# Fitting an antibody to a NifU domain

Let's begin with the surface our antibody covers. It is mostly helical, with exposed methionines, a neighboring phenylalanine and histidine, and a cluster of glutamates near a lysine. It belongs to the NIF system FeS cluster assembly NifU C-terminal domain-containing protein from an unclassified Parcubacteria group organism.

Here is the target: MDMEIKIKDFLEKEVKPMLGFHGGDVEFMSFNDGILKIKLKGACFGCLMSGMTLEGIEEQIRKKIPEVKKVEAI

And here is our starting antibody Fv: VH: QVQLLESGGGLVQPGRSLRLSCAASGFTLDDHYMHWVRQPPGKGLEWVSGSSLRGRTTVYADSVKGRFTISRDSAKNSLHLQMNSLRVEDTALYYCAKQPSSDDPELFFRRALDIWGQGTMVTVSS VL: AIRMTQSPSSLSASVGDRVTITCRASQSIYSDLNWYQQKPGKAPNLLIYAADTLASGVPSRFSGSGSGTDFTLTISSLQPEDFATYYCQQTYSDLLTFGGGTKVEIK

This is the structural model for those sequences.
């Protein structure tokens, strides 16, 4: 299975619902060399999102898709 | 049985240092976000500091930033708070508190403080 | 930091009364609000998370409502064991600020 498809499916089904409480959303940007790059979307989502929240998202992704080694927000 | 037990409090003079410990039992502390919350005598709760999984990121209230350091000891399954340059206004009962496991993502992202210790008292006085 | 204002600071009520406590945020926090109960000499206990969801084991007489800036904790029929101080806490930012607390005294 294409790793990009697996990551996008996880973001859509598991991550987006959790971010919706904050008026937030997430978009897949790239996956290279174990580094997943995402774009955080929503009105003030990125303004109030801290490194702890991004690390929480990374933890959720890595539990299911261990090939993702790091998550970076663009 | 999940428990947190704080220790290391006491009476100290202003400008001195103190190190608090929080021993966790019944769960692996590194798999949880952890926090220190304090309560001055007769007053309300004040969040002090937080530590993400395995201590990768730490955050501090403005009132303690630069003076306090949150850390973990994985071998002892304990959380710590190094408190330097103590002031009279740091006088409080200090609680250690945990967030739910990242295995429960619905509850994990709510940042609830579901288990608290009983606190350790810090008194800063001349 | 996001300021949380609770009111009233204290109240007295009889067993069986409906009690309402309010919490106001200095900016929108959506539904990222938790409520805690603290009895004298004890650590706080989680009552409600995400503004309106009861924590495990919490009696159904407790309920929460609100979103944005204005939030309410309601005790539908006050019991003697509900004598406590109640705190709201915003969880929208990493700086998990608490409200000032509301002390509930039972006549």
């Amino acid at each position: 299975m294409d790793m990009e498809i697996k990551i996008k499916d996880f973001l859509e089904k598991e991550v987006k619902p959790m971010l919706g409480f904050h008026g937030g959303d997430v978009e897949f940007m790239s996956f290279n060399d174990g580094i997943l790059k995402i774009k955080l979307k929503g009105a003030c989502f990125g303004c109030l999102m801290s490194g702890m929240t991004l690390e929480g998202i990374e933890e959720q992704i890595r539990k299911k898709i261990p090939e993702v080694k790091k998550v970076e927000a663009i | 049985q999940v428990q947190l037990l704080e220790s290391g409090g006491g009476l100290v003079q202003p400008g001195r240092s103190l190190r608090l410990s929080c021993a966790a039992s019944g769960f692996t502390l590194d798999d949880h976000y952890m926090h220190w919350v304090r309560q001055p005598p007769g007053k309300g709760l004040e969040w002090v500091s937080g530590s993400s999984l395995r201590g990768r990121t730490t955050v501090y209230a403005d009132s303690v930033k630069g003076r306090f350091t949150i850390s973990r000891d994985s071998a002892k399954n304990s959380l710590h708070l190094q408190m330097n340059s103590l002031r009279v206004e740091d006088t409080a009962l200090y609680y250690c508190a945990k967030q739910p496991s990242s295995d429960d993502p619905e509850l994990f992202f709510r940042r609830a403080l579901d288990i608290w210790g009983q606190g350790t008292m810090v008194t800063v006085s001349s | 930091a996001i300021r949380m204002t609770q009111s009233p600071s204290s109240l007295s009520a009889s067993v069986g009364d409906r009690v309402t406590i309010t919490c106001r945020a200095s900016q929108s926090i959506y539904s990222d609000l938790n409520w805690y109960q603290q009895k004298p000499g004890k650590a706080p206990n989680l009552l409600i998370y995400a503004a309106d969801t009861l924590a495990s084991g919490v009696p159904s007489r407790f309920s929460g409502s609100g979103s944005g800036t204005d939030f309410t904790l309601t005790i539908s029929s006050l019991q003697p064991e509900d004598f406590a101080t109640y705190y709201c806490q915003q969880t929208y930012s990493d700086l998990l600020t608490f409200g000032g607390g509301t002390k509930v005294e039972i006549k």

All structures and binding effects are a model's presumably reasonable guesses, not measurements. Numbering is sequential along each chain. Antibody residues are marked VH or VL, and the others belong to the target. We compare each variant with the parent sequence, meaning the best design so far.

## 1. VL D32E

Here VL D32E, in CDR-L1, is predicted to keep binding steady. The aspartate hydrogen-bonds to target H22, while the longer glutamate simply rests against it. That bond appears dispensable, but without a gain we keep the parent sequence.

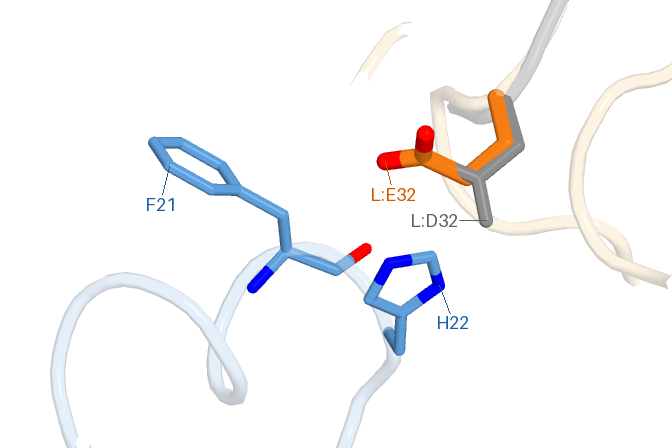
VL D32E beside target F21 and H22, with the old side chain gray, the new one orange and target residues blue. The close-ups each come from a single predicted structure, whose polar contacts are dashed; the discussion ignores those that don't recur across predictions.

## 2. VH S102T

Given VH S102T, in CDR-H3, the model would expect unaltered binding. Threonine retains serine's side-chain hydrogen bond to target K63 and adds contact with E59. However, backbone bonds to Q60 and K63 disappear, and VH F109 leaves Q60. These effects may cancel, and we keep serine.

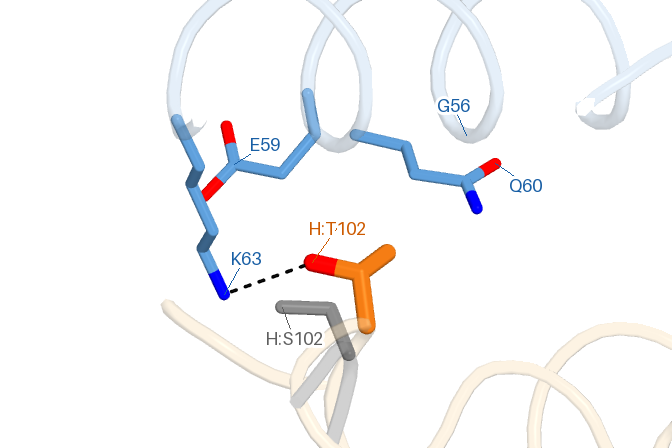
VH S102T with target G56, E59, Q60 and K63.

## 3. VL Y30N

For VL Y30N, in CDR-L1, the computed result is unchanged binding. Tyrosine lies against target H22 and G23, whereas asparagine hydrogen-bonds to the H22 backbone. A polar contact seems able to stand in for the ring. The parent sequence stays.

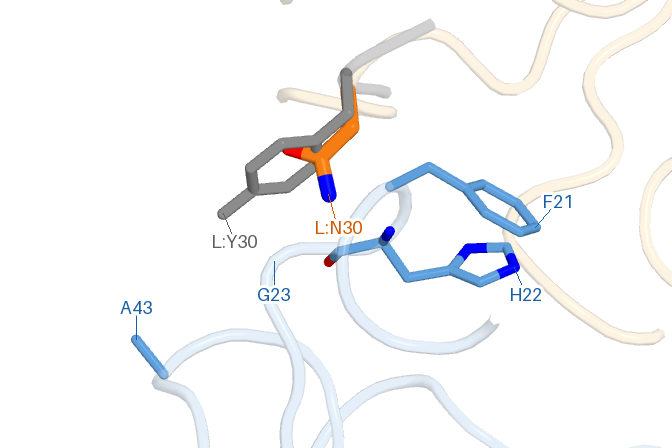
VL Y30N with target F21, H22, G23 and A43.

## 4. VL D32A/Y92Q

With VL D32A/Y92Q, predicted affinity rises. Alanine gives up the aspartate's bond to target H22 and touches F21. In CDR-L3, glutamine loses tyrosine's contact with L48 but stays against H22, bonding to both its backbone and its side chain. VH T57 also picks up target G51.

Plausibly, a methyl group suits the phenylalanine while an amide satisfies the histidine, though we cannot credit either change alone. We carry both forward.

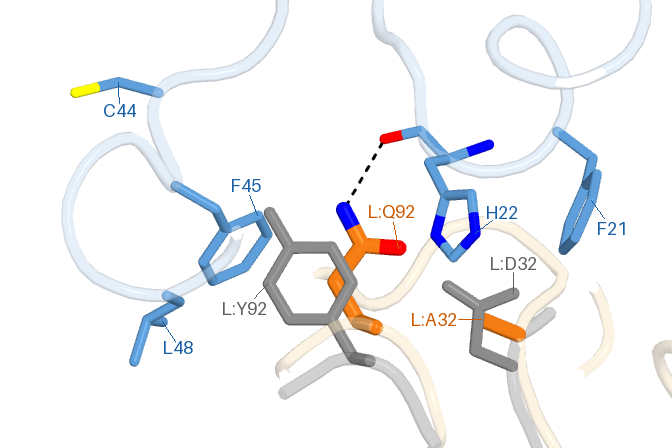
VL D32A/Y92Q with target F21, H22, C44, F45 and L48.

## 5. VH D103Y

The modelled consequence of VH D103Y, in CDR-H3, is preserved binding. A salt bridge to target K63 gives way to a ring lying against that lysine, and VL S93 loses contact with L48. The charge pair therefore looks replaceable. We retain aspartate.

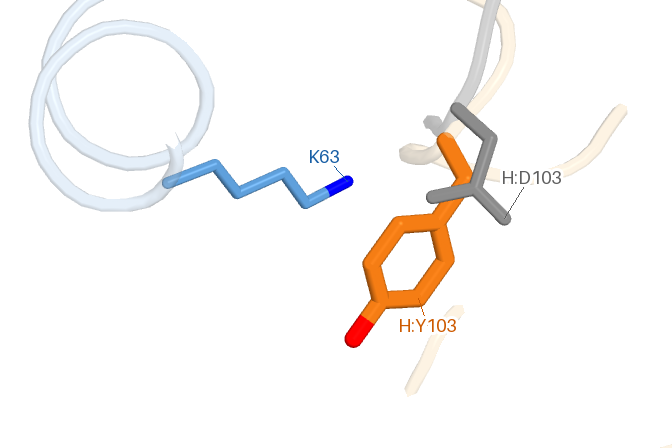
VH D103Y beside target K63.

## 6. VH T57N/S102R

VH T57N/S102R probably impairs binding, according to the model. In CDR-H2, asparagine keeps threonine's bond to target E55 but loses its packing against G51 and M52. Arginine forms a salt bridge with E59 while surrendering serine's bonds to K63. The new charge pair may not repay those losses, but either change could be responsible. We take neither.

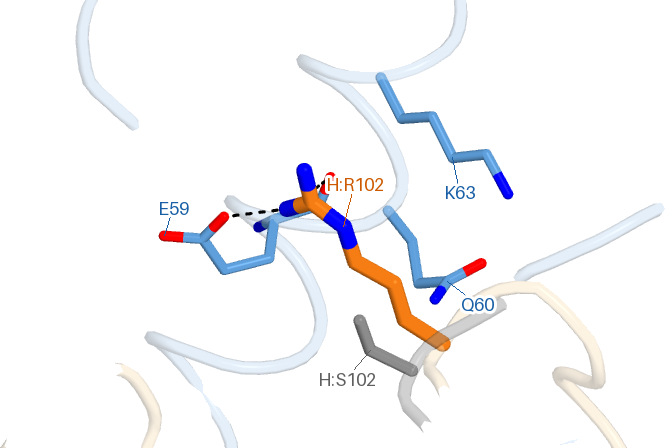
VH S102R with target E59, Q60 and K63.

## 7. VL Y30M

Here VL Y30M leaves predicted binding steady. Tyrosine now touches target H22, G23 and A43, and methionine covers the first two. Again an aromatic ring seems optional here, and the parent sequence stands.

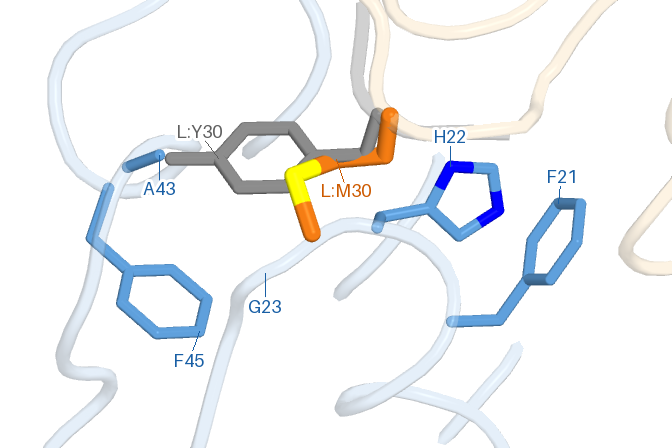
VL Y30M with target F21, H22, G23, A43 and F45.

## 8. VH R111Y

Given VH R111Y, in CDR-H3, we would expect much the same binding. Tyrosine hydrogen-bonds to target T53, as arginine does, suggesting that the bond matters more than the charge. Elsewhere, VH F109 gains contact with T53, while losses include the salt bridge from VH R54 to E59. Arginine stays.

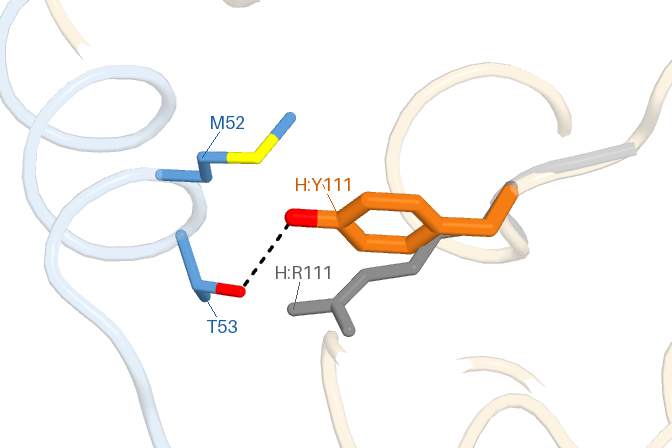
VH R111Y with target M52 and T53.

## 9. VL S31R

For VL S31R, in CDR-L1, computed binding is unaltered. Serine only grazes target F21, whereas arginine lies against it and adds a bond between their backbones. Contacts with G51 and L48 are lost elsewhere, perhaps offsetting the gain. We leave this change behind.

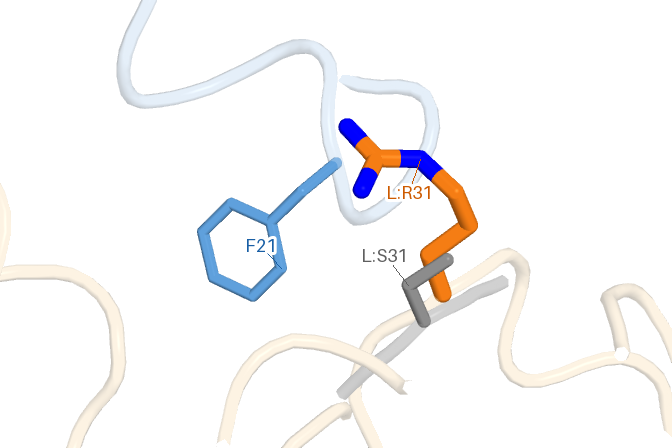
VL S31R beside target F21.

## 10. VH R110L

With VH R110L, in CDR-H3, modelled affinity rises. Both side chains touch target F21, but leucine offers a compact, uncharged surface that presumably suits the ring better. Around it, VH E106 gains contact with M18 and F21, and VL A32 forms a backbone bond with F21, although VH S102 loses its backbone bonds to Q60 and K63. Leucine joins the parent sequence.

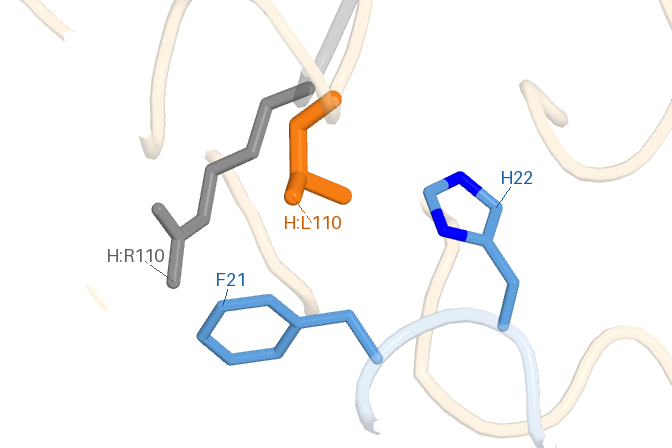
VH R110L with target F21 and H22.

## 11. VH S102V

The predicted consequence of VH S102V is strengthened binding. By now, serine offers only a hydrogen bond to target K63. Valine instead nestles against E59, Q60 and K63. Remember that these polar residues have hydrocarbon stems, which may favor a small nonpolar partner. Similarly shaped threonine brings no gain in variant 2, but it has a hydroxyl and a different parent sequence. We adopt valine.

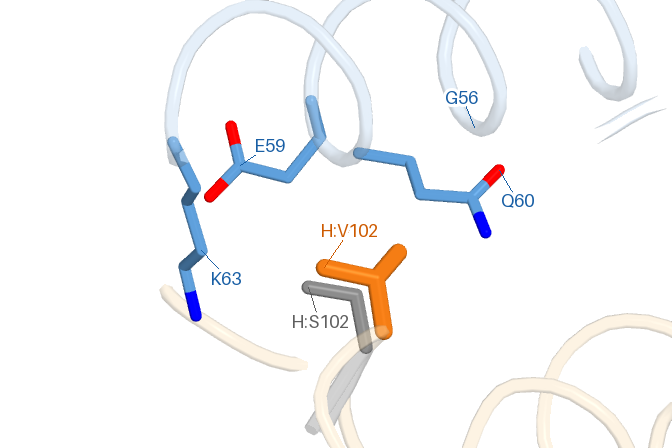
VH S102V with target G56, E59, Q60 and K63.

## 12. VH F109Y

VH F109Y, in CDR-H3, probably improves binding, the model suggests. The ring keeps its contacts with target M18, I57 and Q60 and exchanges G56 for L19, while the backbone still bonds to H22. New hydrogen bonds reach Q60 and the I57 backbone, so the hydroxyl seems to find polar partners beside a hydrophobic patch. We carry tyrosine forward.

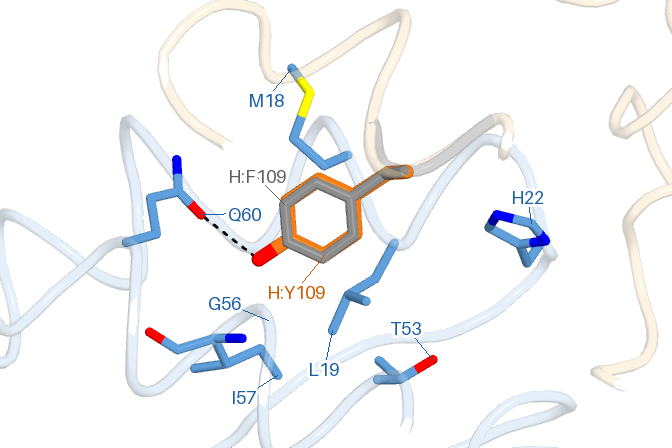
VH F109Y with target M18, L19, H22, T53, G56, I57 and Q60.

## 13. VH Y109D/VL Y30R

Here VH Y109D/VL Y30R sharply lowers predicted binding. Aspartate still touches target M18 and bonds to H22 and Q60, but abandons L19 and I57. VH P105 and VH E106 also lose M18. The arginine retains contact with H22 and G23, loses A43, and bonds to the G20 and F21 backbones.

Replacing a ring with a short, charged group among hydrophobic residues is the likelier cause, though this pair cannot establish that. We discard both changes.

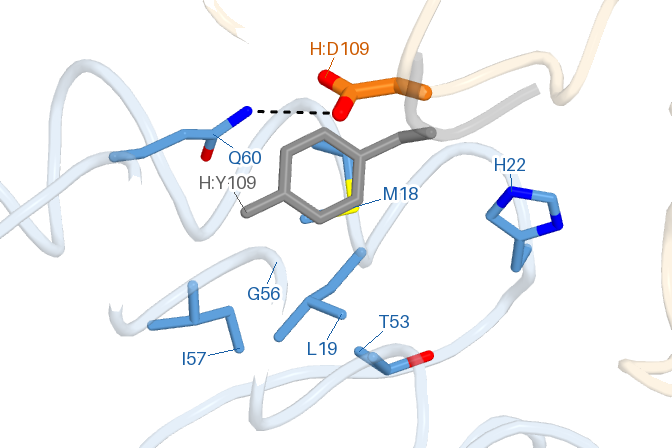
VH Y109D with target M18, L19, H22, T53, G56, I57 and Q60.

## 14. VL T91N

Given VL T91N, in CDR-L3, the model would expect diminished binding. Threonine scarcely reaches target H22. Asparagine bonds to it through both backbone and side chain, while VL Q92 loses its bond to the histidine ring. The two amides may compete, but the contacts alone do not explain the decline. Threonine stays.

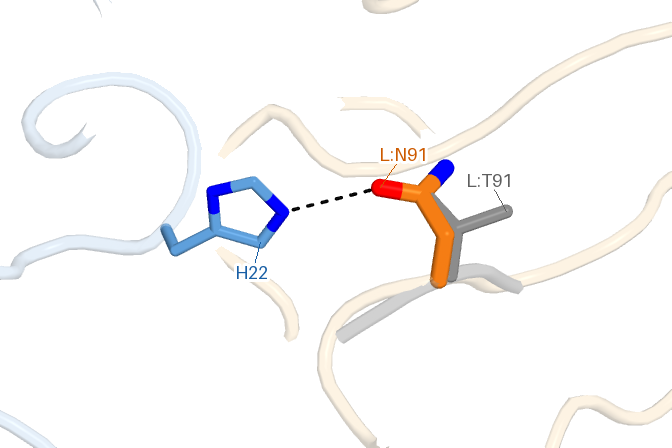
VL T91N beside target H22.

## 15. VH Y33V

For VH Y33V, in CDR-H1, computed binding is about the same. Valine still touches target M52 but lacks tyrosine's bonds to the M52 and G56 backbones. VH Y109 gains a bond to G56, perhaps compensating, although VH D31 approaches the like-charged E59 and VH R56 loses its salt bridge with E55. We keep the parent sequence.

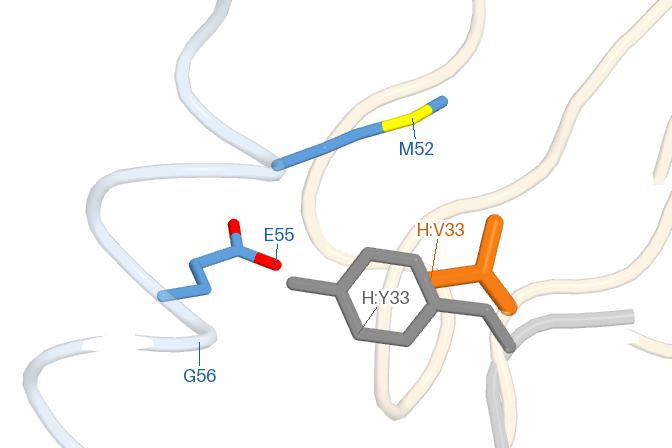
VH Y33V with target M52, E55 and G56.

## 16. VH S51E

With VH S51E, in CDR-H2, predicted affinity stays where it was. Both residues merely brush target M52, which may explain the indifference. Notice that VL Q92 again loses its bond to the H22 ring, here without apparent cost. We retain serine.

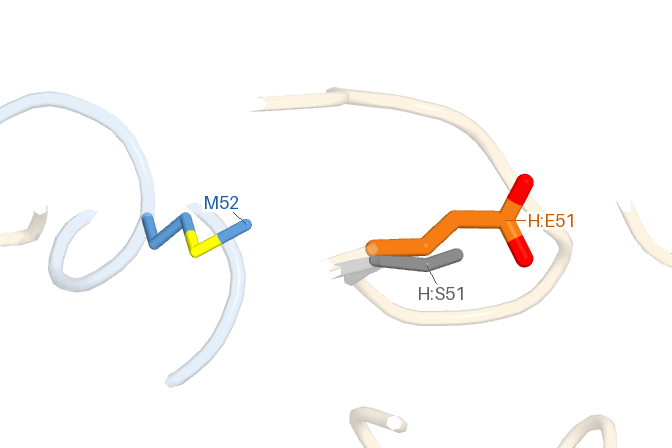
VH S51E beside target M52.

## 17. VH R111V

The expected consequence of VH R111V is weakened binding. Valine cannot replace arginine's hydrogen bond to target T53 and finds no lasting contact. VL Q92 also loses its bond to the H22 ring, but variant 16 tolerates that. Since tyrosine preserves both the T53 bond and predicted binding, this position seems to need reach and a polar tip. We keep arginine.

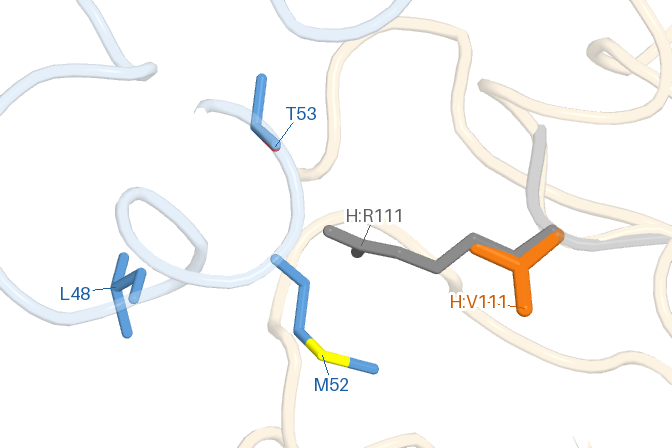
VH R111V with target L48, M52 and T53.

## What this target wants

Our best design is variant 12, combining VH S102V/F109Y/R110L with VL D32A/Y92Q. It is predicted to bind far better than the start, and its interface is modelled with confidence.

Here is its sequence: VH: QVQLLESGGGLVQPGRSLRLSCAASGFTLDDHYMHWVRQPPGKGLEWVSGSSLRGRTTVYADSVKGRFTISRDSAKNSLHLQMNSLRVEDTALYYCAKQPSVDDPELFYLRALDIWGQGTMVTVSS VL: AIRMTQSPSSLSASVGDRVTITCRASQSIYSALNWYQQKPGKAPNLLIYAADTLASGVPSRFSGSGSGTDFTLTISSLQPEDFATYYCQQTQSDLLTFGGGTKVEIK

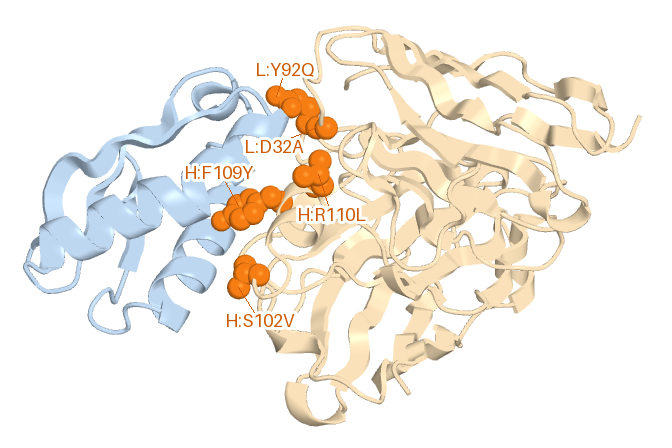
The final complex, with the target pale blue, the binder pale orange and side chains that differ from the start as orange spheres.

The predictions favor a closely packed CDR-H3: valine at VH 102 against target E59, Q60 and K63, leucine at VH 110 against F21, and tyrosine at VH 109, combining hydrogen bonds with packing against M18, L19 and I57. They also favor a long, polar-tipped side chain at VH 111 to reach T53, and VL A32 together with VL Q92 beside F21 and H22. In CDR-H2, VH R54 and VH R56 pair with the target's glutamates, though no variant replaces them.

The predictions argue against valine at VH 111, asparagine at VL 91, and the pairs VH T57N/S102R and, especially, VH Y109D/VL Y30R. Overall, they favor snug nonpolar contact, with hydrogen bonds added where they leave that packing intact.